Mutations in an antibody Fv against a bacterial transcriptional regulator

The target is a DNA-binding transcriptional regulator from Enterobacteriaceae: MTGGDLTAASVTAELWGKFLIALFECWVRADISRISIELFDATLQKWCGSENPQPRRGCQACDWHRLCPHAREETPDNVLCAGYQAFYSYSAPHMRVMRDLIKQHRSPMELMTMLR

The starting Fv is: VH: EVQLVESGGGLVQPGGSLRLSCAASGFTFSNYYMNWVRQAPGKGLEWVGQILDKLLNYTTHYAESVKGRFTISRDDSKNSLYLQMNSLKTEDTAVYYCARDGQVLTELKYWGQGTTVTVSS VL: DIVMTQTPLSLSVTPGQPASISCKSSQSLLLSKGVSYVNWVLQKPGQSPQRLIYENSNRDSGVPDRFSGSGSGTDFTLKISRVEAEDVGVYYCMQDLSNPTFGQGTKLEIK

This is the structural model for those sequences.
């Protein structure tokens, strides 16, 4: 068996999550609305509301299915799920602040000021 | 599982003070805004106020009816939310609920069982 | 503060029949061309409130598909396609575009 393959996939997902979090930390402190990163923009857009069709069966128990584009695709194997989940979990407080600013007709860039 | 348990309700005279607590479990408490909502006997729901998270320096917002008299605080190390109620009026008689936002895109999804405050002479 | 006005305040329905509750806000709950920030909450007798619908039309997990929300701008409707005995309680609309405010409630009873 391919226990090494499962281990390699786990390490890959962990590193992916750490990369996304590190990139997000840079972006959220200095680059909101200045640099467009598709994943971050899409995540914020989802936080601001959207239609949420039923997720695929394998994703119904995932706390983050509303944010995840893969939750609506027939993908039998997304080896990066744990990485995305770590990113969604880490970024949630920041995204909620930005959503709340937008709801008040204020710029999400104000979060950068709040973080100094 | 998400659980919110209020306590500290009781009978108090007008002008008195009372402190309510809400014990939270089943989620990372420090990551969420927390709210107080009340319901007077036989009446509808009224939002009382909220406290934001550490990222926003625990900023508070209040309904006009309680501003200046009520103070919301939290202790993230104890997973606890508090409502200090001063200068109580008979109009403050209600069941008080603590409530948490949902995980994504949802407001006031999770509610405690409530604690009853009665303000009467 | 945004005022939420519900009609009717009381509703008596024969089991199996539809029910409709209206909610009107004092100002638009629509942010640009996006989402209307209206929610529907049910308080069953003797229980804490529970949210049914968020962002106008999205059902919470575990909410039967006989419940639906619709509307836009300032006019919103909760519909129950076939009322069941377990649906008894008080229904509130609530806006969360700003500091939350609730409608007066609509008491649903079974005939």
């Amino acid at each position: 068996m391919t226990g090494g393959d499962l281990t390699a996939a786990s390490v890959t997902a962990e590193l992916w999550g750490k990369f996304l979090i590190a990139l997000f930390e840079c972006w959220v402190r200095a680059d909101i609305s200045r640099i467009s990163i598709e994943l971050f923009d899409a995540t914020l857009q989802k936080w601001c509301g959207s239609e949420n069709p039923q997720p695929r069966r394998g994703c119904q128990a995932c706390d983050w299915h509303r944010l995840c584009p893969h939750a609506r695709e027939e993908t039998p194997d997304n080896v990066l799920c744990a990485g995305y989940q770590a990113f969604y979990s880490y970024s949630a407080p920041h995204m909620r602040v930005m959503r709340d600013l937008i709801k008040q007709h204020r710029s999400p860039m104000e979060l950068m000021t709040m973080l100094r | 599982e998400v659980q919110l348990v209020e306590s500290g309700g009781g009978l108090v005279q007008p002008g008195g003070s009372l402190r309510l607590s809400c014990a939270a479990s089943g989620f990372t408490f420090s990551n969420y805004y927390m709210n107080w909502v009340r319901q007077a006997p036989g009446k509808g729901l009224e939002w009382v106020g909220q406290i934001l998270d550490k990222l926003l320096n625990y900023t508070t917002h209040y309904a006009e009816s309680v501003k200046g008299r009520f103070t919301i605080s939290r202790d993230d190390s104890k997973n606890s939310l508090y409502l200090q109620m001063n200068s109580l009026k008979t109009e403050d008689t209600a069941v008080y609920y603590c409530a948490r936002d949902g995980q994504v895109l949802t407001e006031l999804k999770y509610w405690g069982q409530g604690t009853t405050v009665t303000v009467s002479s | 503060d945004i005022v939420m006005t519900q009609t009717p305040l009381s509703l008596s329905v024969t089991p199996g029949q539809p029910a409709s509750i209206s909610c009107k806000s004092s100002q638009s709950l629509l942010l640009s061309k996006g989402v209307s920030y209206v929610n529907w909450v049910l308080q069953k007798p003797g229980q804490s409130p529970q949210r049914l619908i968020y962002e106008n039309s999205n059902r919470d997990s575990g909410v039967p598909d006989r419940f639906s929300g619709s509307g836009s701008g300032t006019d919103f409707t909760l519909k129950i396609s076939r009322v069941e005995a377990e649906d008894v309680g008080v229904y509130y609309c609530m806006q969360d575009l700003s500091n939350p405010t609730f409608g007066q409630g609509t008491k649903l009873e079974i005939k």

The site is mostly helical. It combines hydrophobic residues, including W47, W64, L67 and V97, with charged ones, including R66, R96, R99, D100 and K103. Fv residues are marked VH or VL and numbered sequentially along each chain; unmarked residues are the target's. All structures and binding effects here come from computation, not experiment. Each trial mutates the parent sequence, meaning the best design so far.

Problem 1. What does VH L105Y, in CDR-H3, do to the starting Fv?

Solution. Predicted affinity is about the same. Leucine rests against K46 and W47, whereas tyrosine lies against R66. One contact surface seems to be traded for another of similar value, and the parent sequence stays.

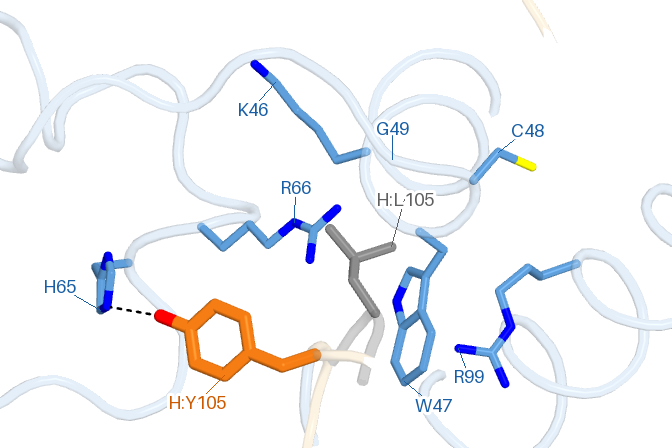
VH L105Y near K46, W47 and R66, with the old side chain gray, the new one orange and target residues blue. Here and below, any dashes link polar atoms that lie close in one sampled model; the description keeps to bonds found in a majority of the models.

Problem 2. How does VL Y37H, in CDR-L1, fare?

Solution. It is predicted to bind worse. Tyrosine hydrogen-bonds to the C48 backbone and leans on K103. Histidine cannot be placed reliably, but its shorter side chain plausibly fails to span those residues. Tyrosine stays.

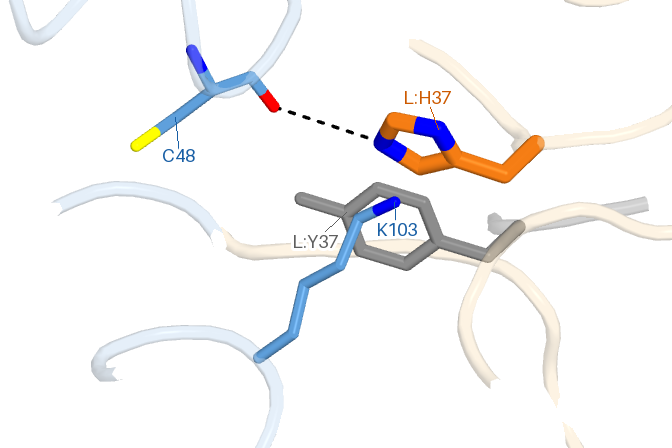
VL Y37H with C48 and K103.

Problem 3. What follows from VH Q103E, in CDR-H3?

Solution. Predicted affinity hardly moves. Glutamine contacts D63 and W64. Glutamate makes a backbone hydrogen bond to R96 but brings its negative charge close to D63. These effects may cancel, and the mutation is not kept.

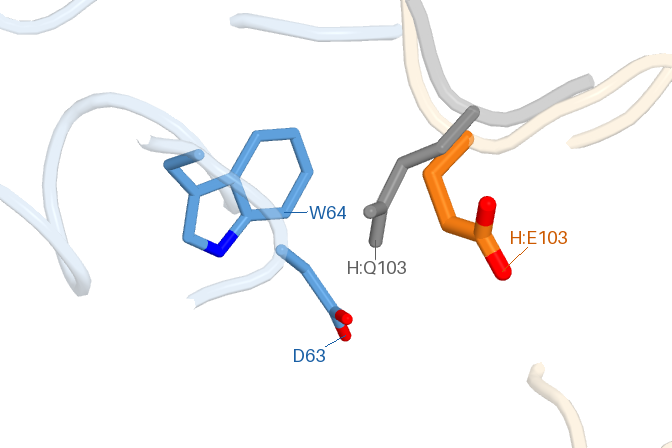
VH Q103E with D63 and W64.

Problem 4. How does VH V104D, also in CDR-H3, compare with the parent sequence?

Solution. It is a poorer predicted binder, so valine remains. Valine nestles among W47, W64 and L67, while the position of aspartate is uncertain. In this parent, nothing may repay the cost of putting a charge on that hydrophobic patch.

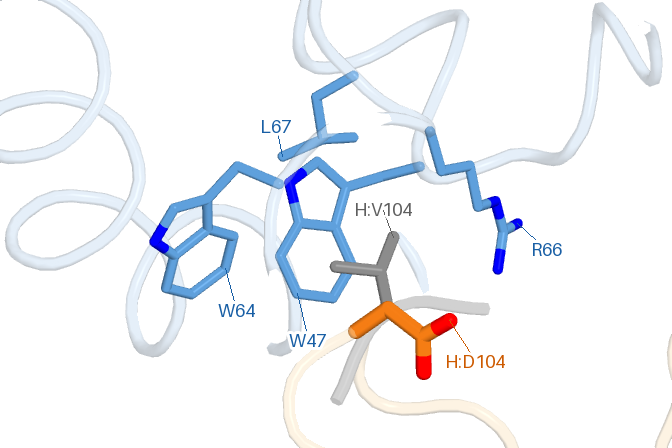
VH V104D with W47, W64, R66 and L67.

Problem 5. What is the effect of VH L105T?

Solution. Predicted affinity increases, and this becomes the parent sequence. Threonine gives up leucine's packing against K46 and W47 and only grazes R66 and R99. However, VH D101 gains a salt bridge to R96, and VH V104 now meets R66. The smaller, branched residue may let its neighbors in the loop settle more favorably.

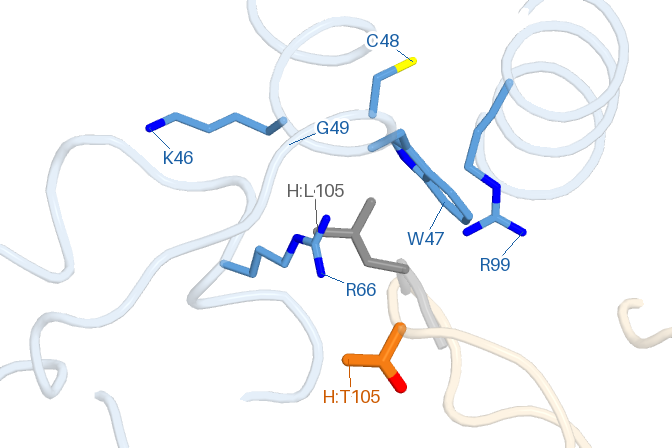
VH L105T with K46, W47, R66 and R99.

Problem 6. What does VL S32N, in CDR-L1, do?

Solution. Predicted binding is essentially unchanged, and serine stays. Serine has no lasting contact with the target, and asparagine merely brushes I102, probably too lightly to matter. Elsewhere, VH E107 comes near the similarly charged D100.

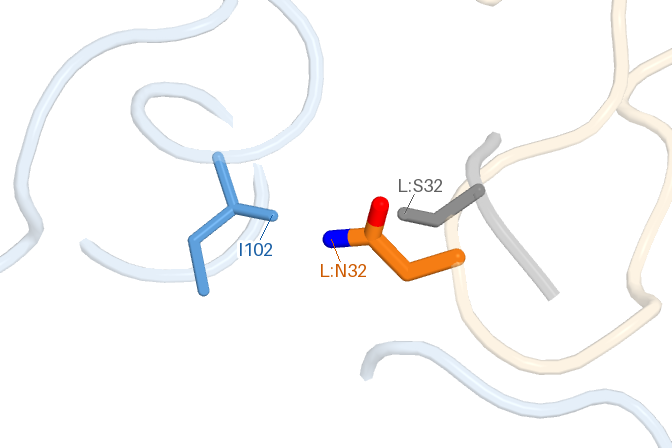
VL S32N with I102.

Problem 7. How does VH V104D fare in the parent sequence that carries VH T105?

Solution. Predicted affinity is about level. Valine contacts W47, W64, R66 and L67 and makes a backbone hydrogen bond to R99. Aspartate retains W47 and L67 and forms a salt bridge with R66, while VH Q103 picks up a backbone bond to R99. But VL E55 loses its own bridge to R66, so one ion pair apparently replaces another. Valine stays, though the contrast with trial 4 suggests that a mutation's cost depends on its neighbors.

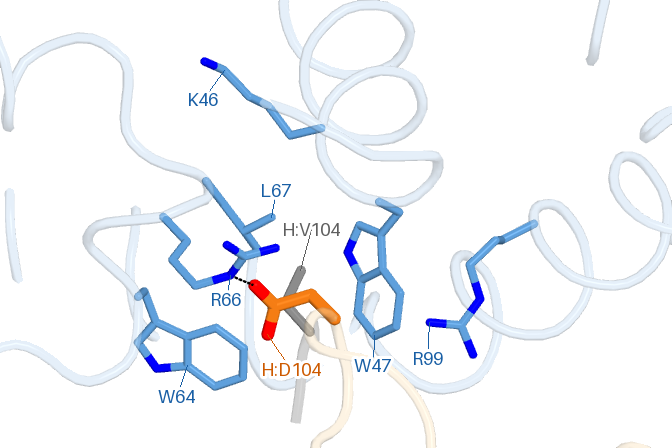
VH V104D with W47, W64, R66, L67 and R99.

Problem 8. What happens with VH D101K, in CDR-H3?

Solution. Predicted affinity is far lower. Aspartate forms a salt bridge with R96, whereas lysine finds no stable partner. Reversing the charge removes that attraction and may add repulsion from the arginine. Aspartate is retained.

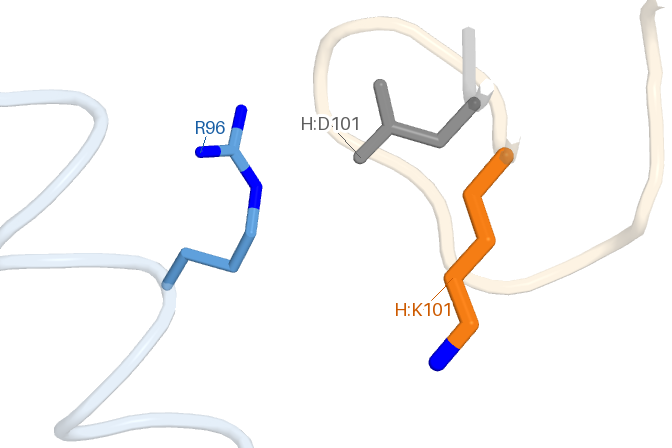
VH D101K with R96.

Problem 9. What does VH T106G, in CDR-H3, do?

Solution. The variant is predicted to bind better and becomes the parent sequence. Threonine makes no consistent contact, and glycine only skims R99, but VH Q103 gains a backbone hydrogen bond to R99. Glycine permits backbone angles that threonine resists, which may help the loop form that bond.

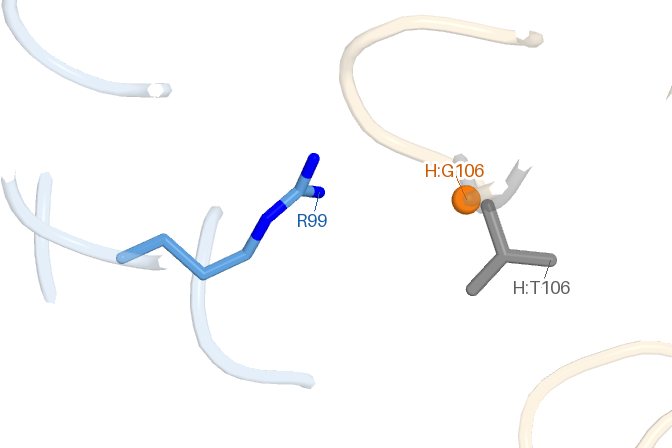
VH T106G with R99.

Problem 10. How does VH V104A compare?

Solution. Predicted affinity decreases, so valine stays. Alanine still touches W47 and L67, but a backbone bond to R66 replaces valine's packing against R66 and backbone bond to R99. VH E107 gains a salt bridge to R99 while also nearing the negative D100. A lone methyl group probably fills this patch less well.

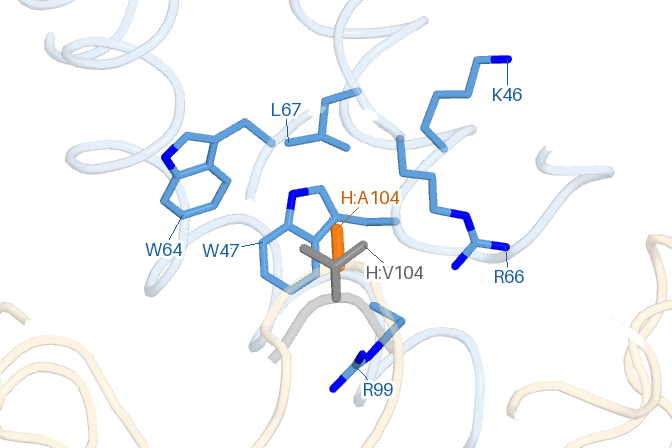
VH V104A with W47, R66, L67 and R99.

Problem 11. And how does VH V104I compare?

Solution. It is a comparable predicted binder. Isoleucine preserves valine's contacts with W47, R66, L67 and R99 and also reaches W64. There seems to be room for the extra carbon but little reward for it, and valine remains.

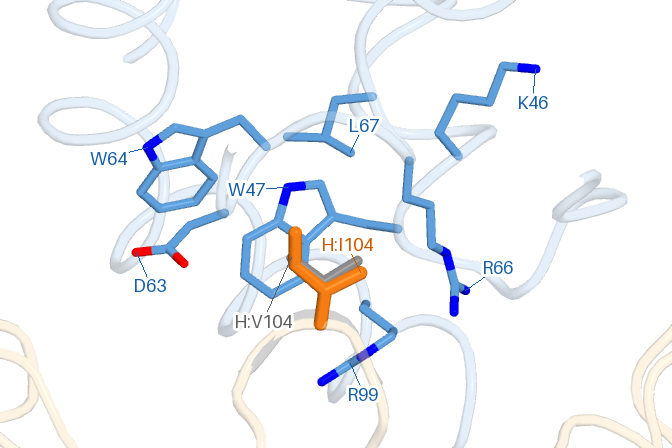
VH V104I with W47, W64, R66, L67 and R99.

Problem 12. What is the effect of VH T105G?

Solution. The variant is predicted to bind worse, and threonine stays. Threonine lightly touches R66 and R99, glycine only R66, and VH L56 loses contact with M114. These small changes explain little. Adjacent glycines at VH 105 and 106 may leave the loop too flexible.

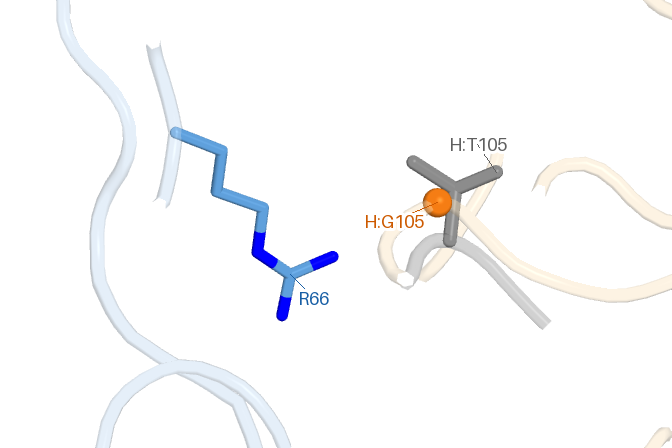
VH T105G with R66.

Problem 13. What follows from VH N31E, in CDR-H1?

Solution. Predicted affinity holds roughly steady. Asparagine makes a backbone hydrogen bond to R96 in the starting Fv but has no persistent contact in this parent. Glutamate just reaches S89 and forms no salt bridge, so its charge probably contributes little. The mutation is not kept.

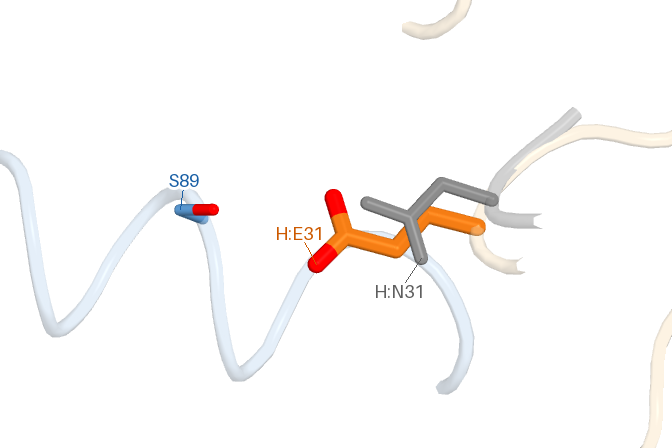
VH N31E with S89.

Problem 14. What does VH L56P, in CDR-H2, do?

Solution. Predicted affinity is higher, and the mutation is kept. Leucine lies against V97 and M114, proline against V97 alone. Yet VH L55 adds contacts with V97 and L111, and VH Y33 now presses against D100. Proline restricts the backbone and may hold CDR-H2 in a shape that seats these neighbors better.

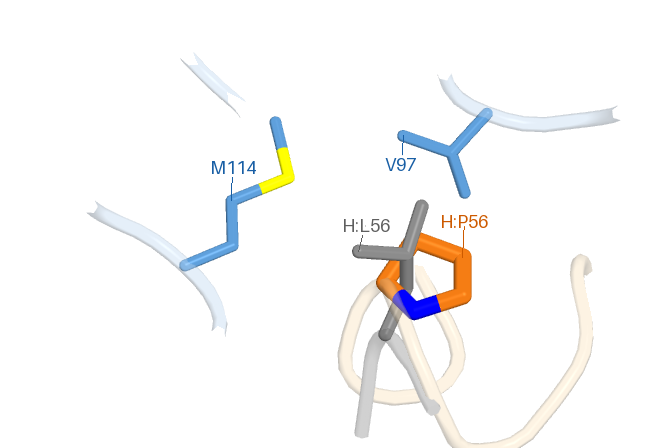
VH L56P with V97 and M114.

The best design overall comes from trial 14. It combines VH L56P, VH L105T and VH T106G with an unchanged VL, and is predicted to bind far better than the starting Fv.

Its sequence is: VH: EVQLVESGGGLVQPGGSLRLSCAASGFTFSNYYMNWVRQAPGKGLEWVGQILDKLPNYTTHYAESVKGRFTISRDDSKNSLYLQMNSLKTEDTAVYYCARDGQVTGELKYWGQGTTVTVSS VL: DIVMTQTPLSLSVTPGQPASISCKSSQSLLLSKGVSYVNWVLQKPGQSPQRLIYENSNRDSGVPDRFSGSGSGTDFTLKISRVEAEDVGVYYCMQDLSNPTFGQGTKLEIK

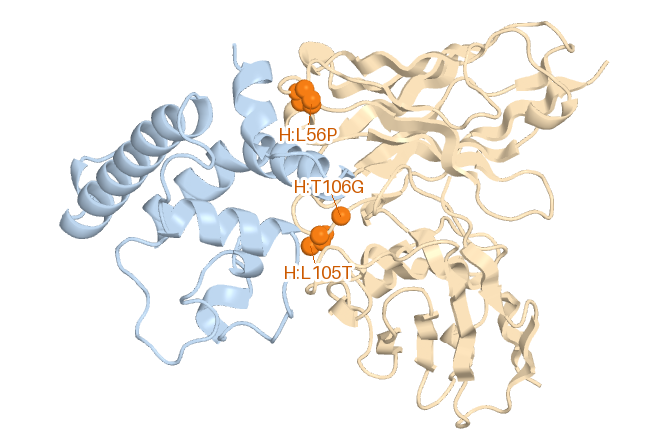
The final complex, with the target pale blue, the Fv pale orange and side chains that differ from the start as orange spheres.

Against this target, the predictions favor an acidic residue at VH 101 to pair with R96, and a branched hydrophobic one, valine or isoleucine, at VH 104 against W47, W64, R66 and L67. They also favor threonine at VH 105, glycine at VH 106 and proline at VH 56, apparently for the loop shapes these allow. In the confidently modelled final interface, the CDR-H3 backbone hydrogen-bonds to R99, VH L55 covers P93, H94, V97, L111 and L115, and VH Y33 hydrogen-bonds to D100.

In VL, the predictions prefer tyrosine to histidine at position 37, where it spans C48 and K103. VL E55 pairs with R66, and VL L31, VL D96 and VL L97 gather around K103, although no trial tests those positions.

The predictions argue most strongly against lysine at VH 101. They also disfavor alanine at VH 104 and glycine at VH 105 beside VH G106, while aspartate at VH 104 is at best neutral. The mutations tried at the fringe, VH 31 and VL 32, bring no predicted gain.